Mutating a nanobody against a Pseudomonas restriction endonuclease

The target, a Pseudomonas restriction endonuclease or possibly one domain of it: MPSSVARARAYAFYRQEGRCYYCDYPMYVTSPRKYAQLYGCSRQQALQMQCTAEHLVAKCEGGSNRPSNIAAACKVCNVRRHQGKVALPPQAYRELVQSKVMEGRWHPFRLAGSVVQP

The starting nanobody, numbered sequentially along its chain: QVQLVESGGGLVQAGGSLRLSCAASRRTLTGGLVAWFRQAPGKEREFVAKISWSNGFTTYGDSVKGRFTISRDKGKNTVYLQMDSLKPEDTAVYYCAAGPFGGPAYRPESYDYWGQGTQVTVSS

Co-folded model of the target and the binder:
């Protein structure tokens, strides 16, 4: 049986249409190889896009595992938010990430297949 | 192939409103960025607004912030630009563009698909 956190992440992934809560890039759950093939990026670039469970209120700050507190976020966004002494609140962090994405400075690669489907 | 088609342009008096539409044909927009750019005579193409297709996150150029609203309707495969409080300086050909994630969204070079443009003229 998957954990309550894993179920919440899966629900968030579905609700978010497979996109990262912060950067809006598509993510993968199981296959970085398939992701790399689909989006025309390297395997190393694909590894950065693994879907993770993001606690909006961090667990060490009393955040719950309830679906209301769990977003799906790519590995890079999740790790970077929690590397500093104090994590930015989710909305402020989202704005920071989006400003850097607008400048092309958040992920150092382009996702060729991300616009349209046949 | 994707073909983007703009509509809704026209002549309007200063202070008026217009709503532009951008529809994709032959293929469904499924991700990435959709943006509006504009080009006035003798000027470079200028970023107006973008929307991230899937989550709806928007960014606006400084000259239109507070007056223009970009939105999308996934069911109609269409992006809109609502233009309020129009000024003569908004006069331009408005282009819809779609592109992948990863490049700087302010730059036209980040967008792979473009419409032919629709003229907006704001009279004083």
């Amino acid at each position: 049986m998957p954990s309550s956190v894993a179920r919440a992440r899966a629900y968030a992934f579905y609700r978010q249409e497979g996109r990262c809560y912060y950067c809006d890039y598509p993510m993968y759950v199981t296959s970085p190889r398939k992701y790399a093939q689909l989006y025309g990026c390297s395997r190393q670039q694909a590894l950065q896009m693994q879907c993770t469970a993001e606690h909006l209120v961090a667990k060490c700050e009393g955040g719950s595992n309830r679906p209301s507190n769990i977003a799906a976020a790519c590995k890079v966004c999740n790790v970077r938010r929690h590397q500093g002494k104090v994590a930015l609140p989710p909305q402020a962090y989202r704005e920071l990430v989006q400003s850097k994405v607008m400048e092309g400075r958040w992920h150092p690669f382009r996702l060729a297949g991300s616009v349209v489907q046949p | 192939q994707v073909q983007l088609v703009e509509s809704g342009g026209g002549l309007v008096q200063a202070g008026g409103s217009l709503r532009l539409s951008c529809a994709a044909s032959r293929r469904t927009l499924t991700g990435g960025l959709v943006a509006w750019f504009r080009q006035a005579p003798g000027k470079e193409r200028e970023f107006v607004a973008k929307i991230s297709w899937s989550n709806g996150f928007t960014t606006y150029g400084d000259s239109v912030k507070g007056r223009f609203t970009i939105s999308r309707d996934k069911g109609k495969n269409t992006v809109y630009l609502q233009m309020d409080s129009l000024k003569p300086e908004d006069t331009a050909v408005y282009y819809c563009a779609a592109g992948p994630f990863g490049g700087p969204a302010y730059r036209p070079e980040s967008y792979d698909y473009w419409g032919q443009g629709t003229q907006v003229t704001v009279s004083s």

Nothing here is measured in a lab, and every structure and outcome is a computer prediction.

1. What does Y106W do in the nanobody's CDR3? Predicted binding stays about the same. Trp106 rests against the target's Met102 and Glu103 just as tyrosine does, so the larger ring finds no new partner. Elsewhere, the binder's Asn55 loses its hydrogen bond to target Asp24. The starting design remains the parent.

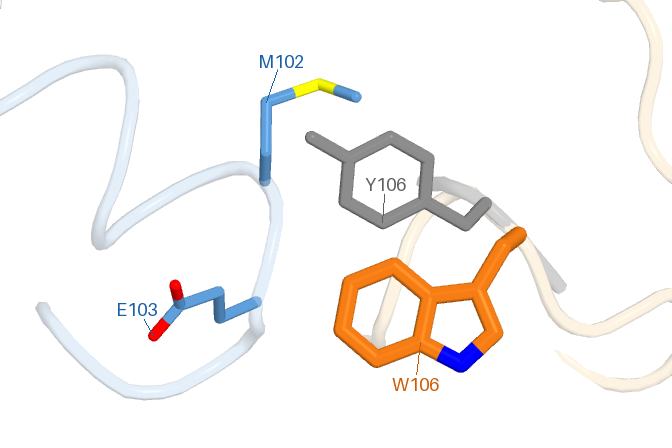
Y106W beside target Met102 and Glu103, with the old side chain in gray, the new one in orange and target residues in blue. The close-ups each come from a single predicted structure, whose polar contacts are dashed; the text goes by what most predictions agree on, which may be fewer bonds.

2. How does S54R/G102L/Y111R, spanning CDR2 and CDR3, fare? The variant is predicted to bind more weakly, and it cannot be placed reliably on the target. In the parent, Ser54 touches target Arg19, the backbone of Gly102 hydrogen-bonds to target Tyr25, and Tyr111 has no consistent partner. Arg54 might repel Arg19, or leucine might crowd the loop, but no single mutation can be blamed. None is kept.

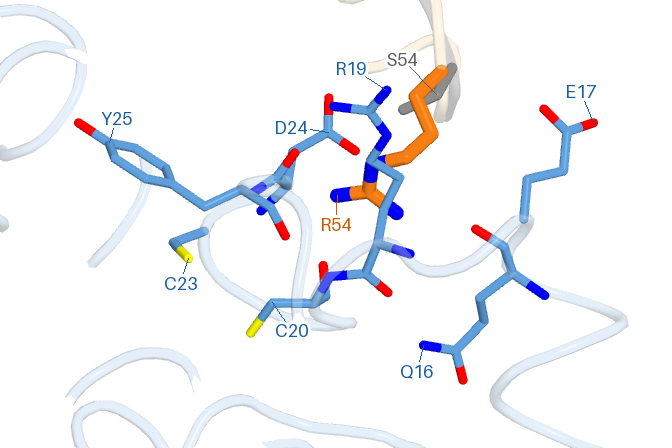
S54R, with the variant overlaid on the parent's pose, near target Glu17, Arg19 and Asp24.

3. What follows from G103W in CDR3? Predicted affinity rises. Gly103 only grazes the target's Val101, Met102, Gly104 and Arg110, whereas Trp103 settles against Arg110. An aromatic ring is a good partner for arginine's flat, positively charged end, which may explain the gain. This variant becomes the parent.

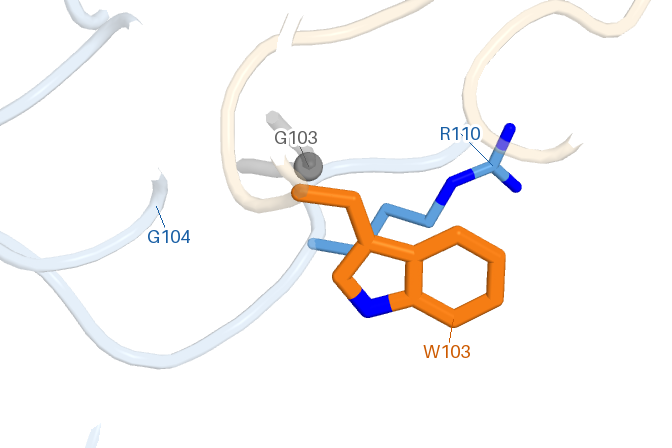
G103W with target Gly104 and Arg110.

4. What happens with P100R, also in CDR3? The modelled interaction gets much weaker, and no trustworthy pose emerges. Pro100 lies against the target's Arg110 and Val115. Replacing it probably loosens the loop and puts a positive charge beside Arg110, where a compact nonpolar ring fits better. Proline stays.

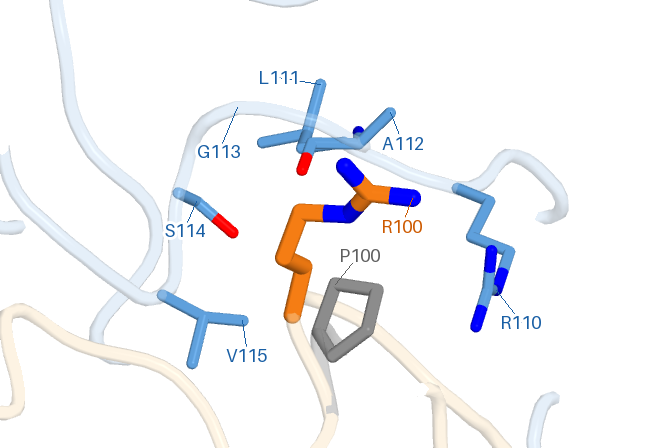
P100R, with the variant overlaid on the parent's pose, near target Arg110, Ala112 and Val115.

5. How does the parent respond to A105M in CDR3? Predicted binding is far weaker. Ala105 touches target Met102, and their backbones share a hydrogen bond, but with methionine the binder's placement becomes uncertain. The longer side chain may be hard to accommodate in this version of the loop, which also carries Trp103, though the contacts do not establish a cause. The parent is unchanged.

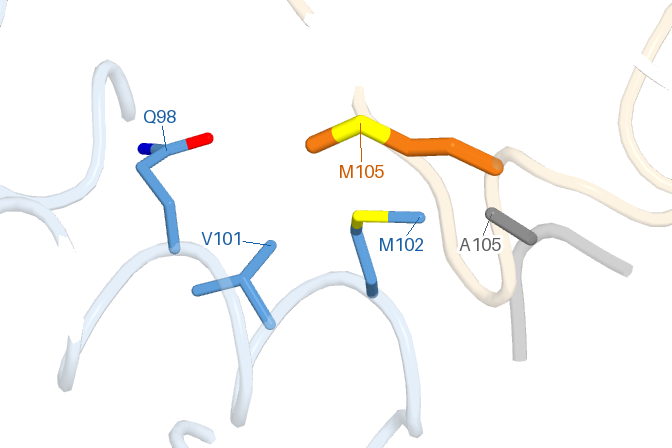
A105M with target Gln98, Val101 and Met102.

6. What is the effect of G31N in CDR1? Predicted affinity falls sharply, leaving no dependable model of the complex. Gly31 makes a backbone-to-backbone hydrogen bond with target Val115. Asparagine could in principle make the same bond, so the likelier trouble is that this close approach needs glycine's small size or flexibility. Glycine is retained.

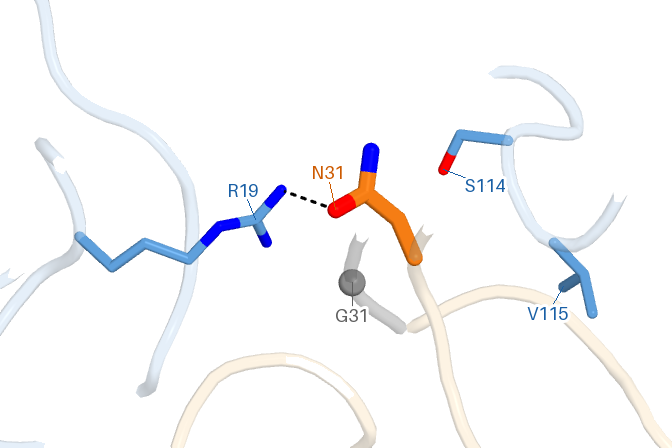
G31N with target Arg19, Ser114 and Val115.

7. What comes of N55Q in CDR2? The variant is predicted to bind much more tightly. In the parent, Asn55 simply leans on target Asp24. Gln55 hydrogen-bonds to Asp24 and to the backbone of target Cys20, and also lies against Arg19. One extra methylene seems to bring the amide within reach of these polar partners. The binder's Phe57 gains contact with Asp24 as well, while its Ser110 loses a backbone hydrogen bond to target Arg110. This is the new parent.

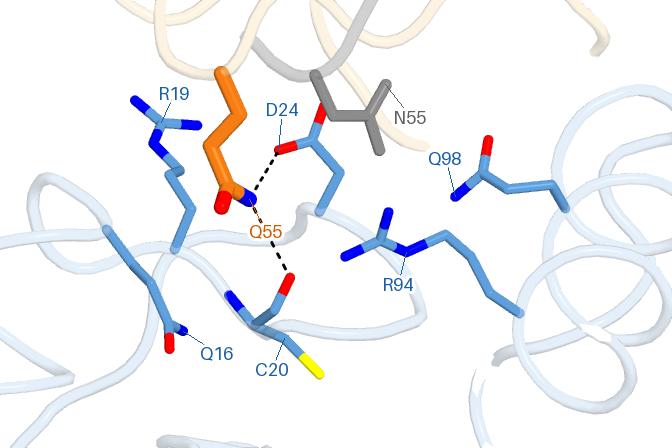
N55Q with target Gln16, Arg19, Cys20 and Asp24.

8. What about S54Q/W103G/A105M, which changes CDR2, restores glycine at 103 and revisits methionine at 105? The modelled interaction gets stronger. Where Ser54 only touches target Arg19, Gln54 hydrogen-bonds to it and reaches Glu17. Met105 keeps alanine's contact and backbone bond with target Met102 and adds nonpolar contact with Val101. Gly103 gives up tryptophan's contact with target Arg110. Elsewhere, the binder's Pro100 picks up target Ala112, and its Pro104 leaves Glu103.

No one mutation can take the credit. Still, the contrast with variant 5 suggests that Met105 depends on its setting: removing Trp103 may make room, or the glutamines in CDR2 may steady the complex. All three mutations are carried forward.

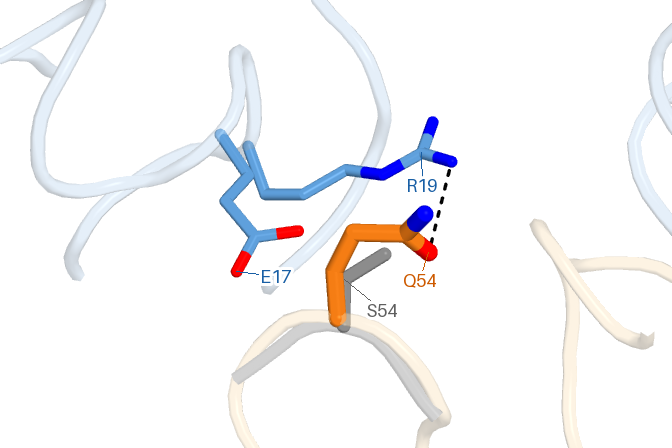
S54Q with target Glu17 and Arg19.

9. How does F57W/S110D/Y113R, in CDR2 and CDR3, compare with the parent? Predicted binding is much weaker, and the nanobody sits differently on the target. Phe57 touches the target's Asp24, Arg94 and Gln98, while Trp57 keeps only Arg94 of these and meets Gln16, Cys20 and Tyr21. The binder's Asp110 forms a salt bridge with target Arg110 in place of serine's backbone hydrogen bond. Arg113 has no stable partner, so tyrosine's contact with target Val115 is gone. The new contacts apparently cannot make up for the old arrangement, though the mutations' separate effects are unknown. The variant is dropped.

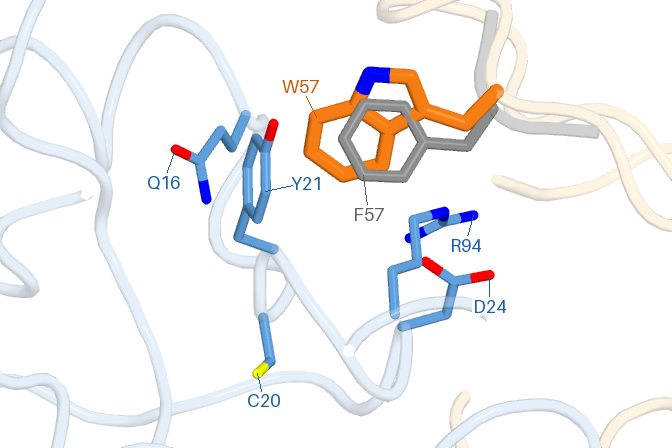
F57W, with the parent overlaid on the new pose, near target Gln16, Cys20, Tyr21, Asp24 and Arg94.

10. What does F57Y do on its own? Predicted affinity barely moves. Tyr57 keeps the ring against the target's Asp24 and Arg94, trades Gln98 for Tyr21, and hydrogen-bonds to Arg94 and the Tyr21 backbone. Those bonds may only repay the cost of taking the hydroxyl out of water. The parent keeps Phe57.

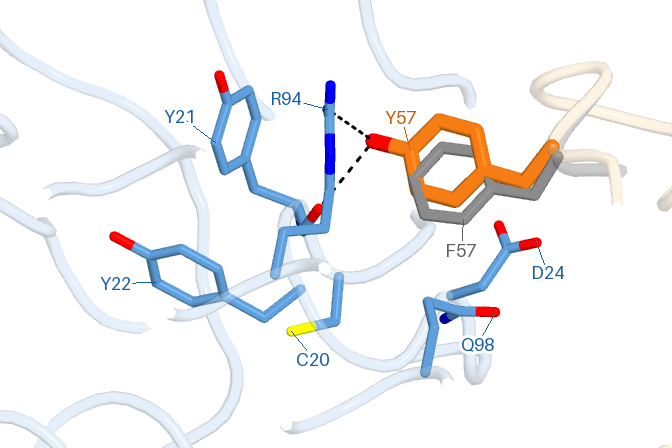
F57Y with target Tyr21, Asp24, Arg94 and Gln98.

11. And what does F57E do at the same position? The modelled interaction gets far weaker. Glu57 forms a salt bridge with target Arg94 but gives up the ring's contacts with Asp24 and Gln98. The binder's Gln54 and Gln55 also lose their hydrogen bonds to the target's Arg19, Cys20 and Asp24. Together with the tyrosine result, this suggests that the ring supports the whole CDR2 patch, and a negative charge near Asp24 may do further harm. Phenylalanine stays again.

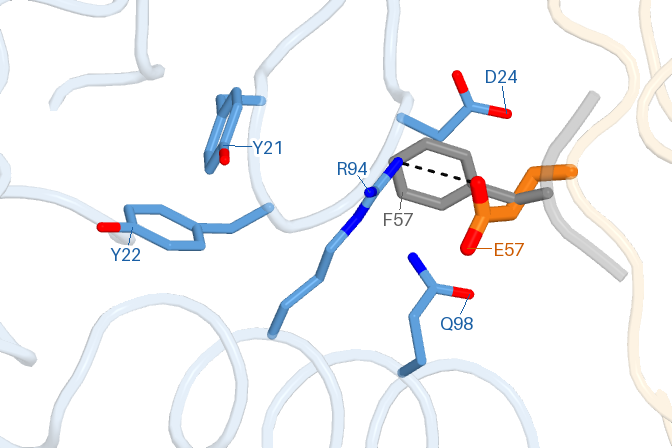
F57E with target Asp24, Arg94 and Gln98.

12. Where does S110V in CDR3 lead? Predicted binding is essentially unchanged. Serine and valine both hydrogen-bond to target Arg110 through their backbone, which probably makes this swap neutral. The binder also gains a backbone bond from Gly31 to target Val115 and a contact from Tyr106 to target Glu103, without evident benefit. Valine is not adopted.

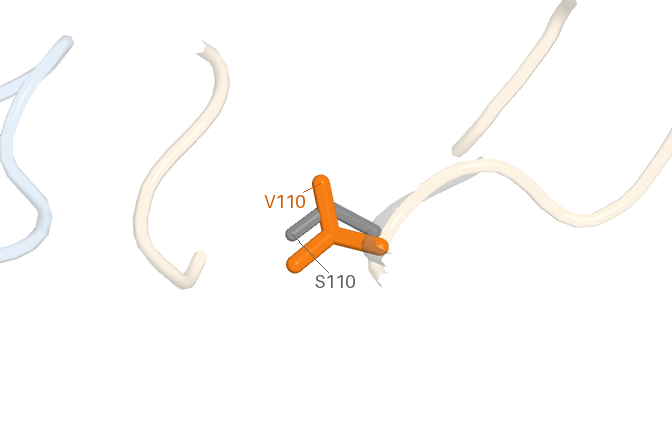
S110V, with no target residue close enough to be drawn.

13. What results from G103R in CDR3? This variant is predicted to bind far more weakly, and its position on the target is unresolved. The parent's Gly103 just brushes the target's Val101, Met102, Gly104 and Phe109. Size alone is an unlikely explanation, since tryptophan helps here in an earlier parent. That ring lies against target Arg110, so an arginine in its place may be repelled. Gly103 remains.

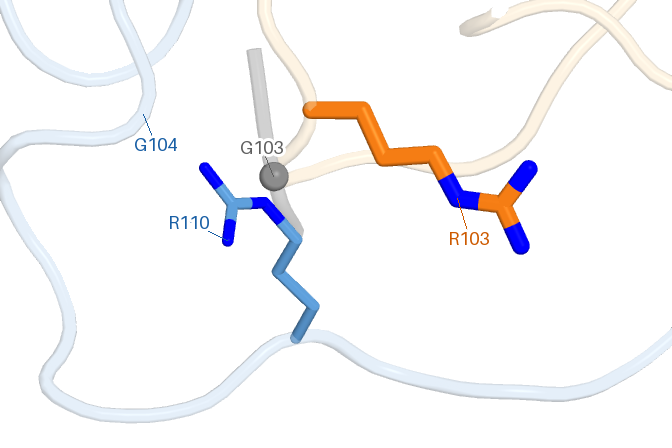
G103R with target Gly104 and Arg110.

14. How does G102E, one position earlier, turn out? Predicted affinity drops steeply. Gly102 hydrogen-bonds to target Tyr25 through its backbone. Glu102 also bonds to Tyr25, presses against the target's Tyr25, Val101, Gly104, Trp106 and His107, and hydrogen-bonds to the target backbone from Arg105 to His107.

Other new contacts appear, including a hydrogen bond from binder Lys50 to target Gln98. However, the binder's Gly32 loses its backbone bond with target Ser114, Gln54 its bond to Arg19, and Pro100 its contact with Ala112. Burying a charge is costly, and fitting in a side chain may shift the other loops. The mutation is discarded.

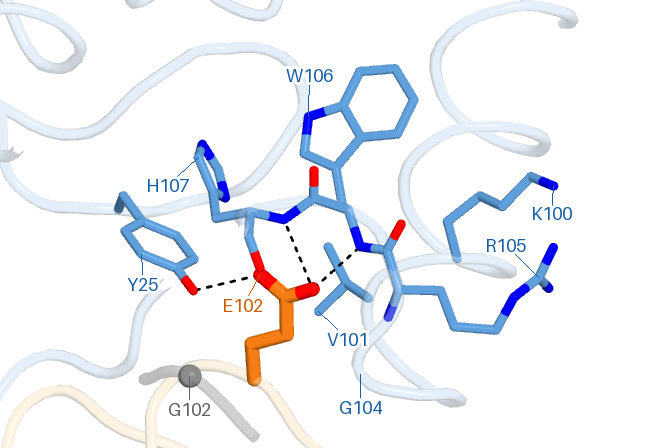
G102E with target Tyr25, Val101, Gly104, Arg105, Trp106 and His107.

15. What does T59W do in CDR2? Predicted binding is weaker. Thr59 touches target Met102, and Trp59 extends along that helix to Gln98 and Ser99, while the binder's Pro104 and Tyr106 gain contact with target Glu103. But the binder's Gln54 loses its contact with target Glu17 and its hydrogen bond to Arg19. The bulky ring may lever CDR2 away from those partners. Threonine is kept.

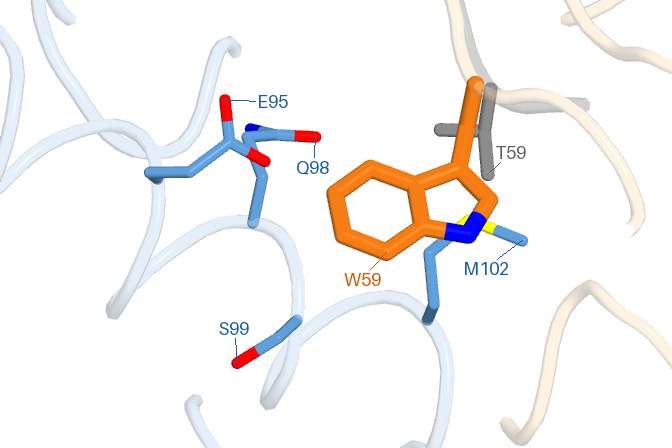
T59W with target Gln98, Ser99 and Met102.

The best design overall is variant 8, which differs from the start by S54Q/N55Q/A105M and is predicted to bind much more tightly, with a confidently modelled interface.

Its sequence is: QVQLVESGGGLVQAGGSLRLSCAASRRTLTGGLVAWFRQAPGKEREFVAKISWQQGFTTYGDSVKGRFTISRDKGKNTVYLQMDSLKPEDTAVYYCAAGPFGGPMYRPESYDYWGQGTQVTVSS

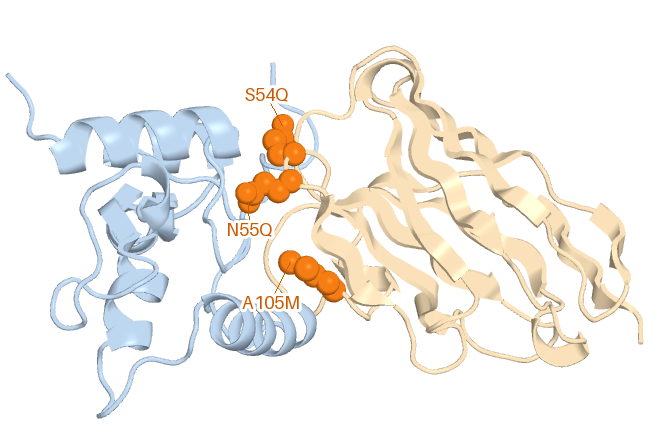
The final complex, with the target in pale blue, the binder in pale orange and the side chains that differ from the start as orange spheres.

Against this target, the predictions favor long, neutral hydrogen-bonding side chains in CDR2, facing the target's Glu17, Arg19, Cys20 and Asp24. Gln55 has the clearest support, while Gln54 is tested only alongside other mutations. Binder position 57 suits phenylalanine or tyrosine, lying against target Asp24 and Arg94. The target's Val101 and Met102 take nonpolar contact from the binder's Met105, though methionine works only in the parent-derived combination with Gly103 and both glutamines. A modest side chain suits binder position 59.

The models also favor keeping the binder's Gly31, Pro100 and Gly102, which probably let its loops fit closely against the target. Position 103 accepts glycine or, with Ala105, tryptophan. Other binder contacts persist from start to finish without being tested singly: Phe101 with the target's Asp24 to Pro26, Tyr113 with Val115, and the salt bridges from Lys74 to target Glu17 and from Asp112 to target Arg110.

The predictions disfavor arginine at binder positions 100 and 103, near target Arg110, along with glutamate at 57 or 102 and tryptophan at 59. An added salt bridge or a larger contact surface is not expected to help when it costs the CDR2 hydrogen bonds.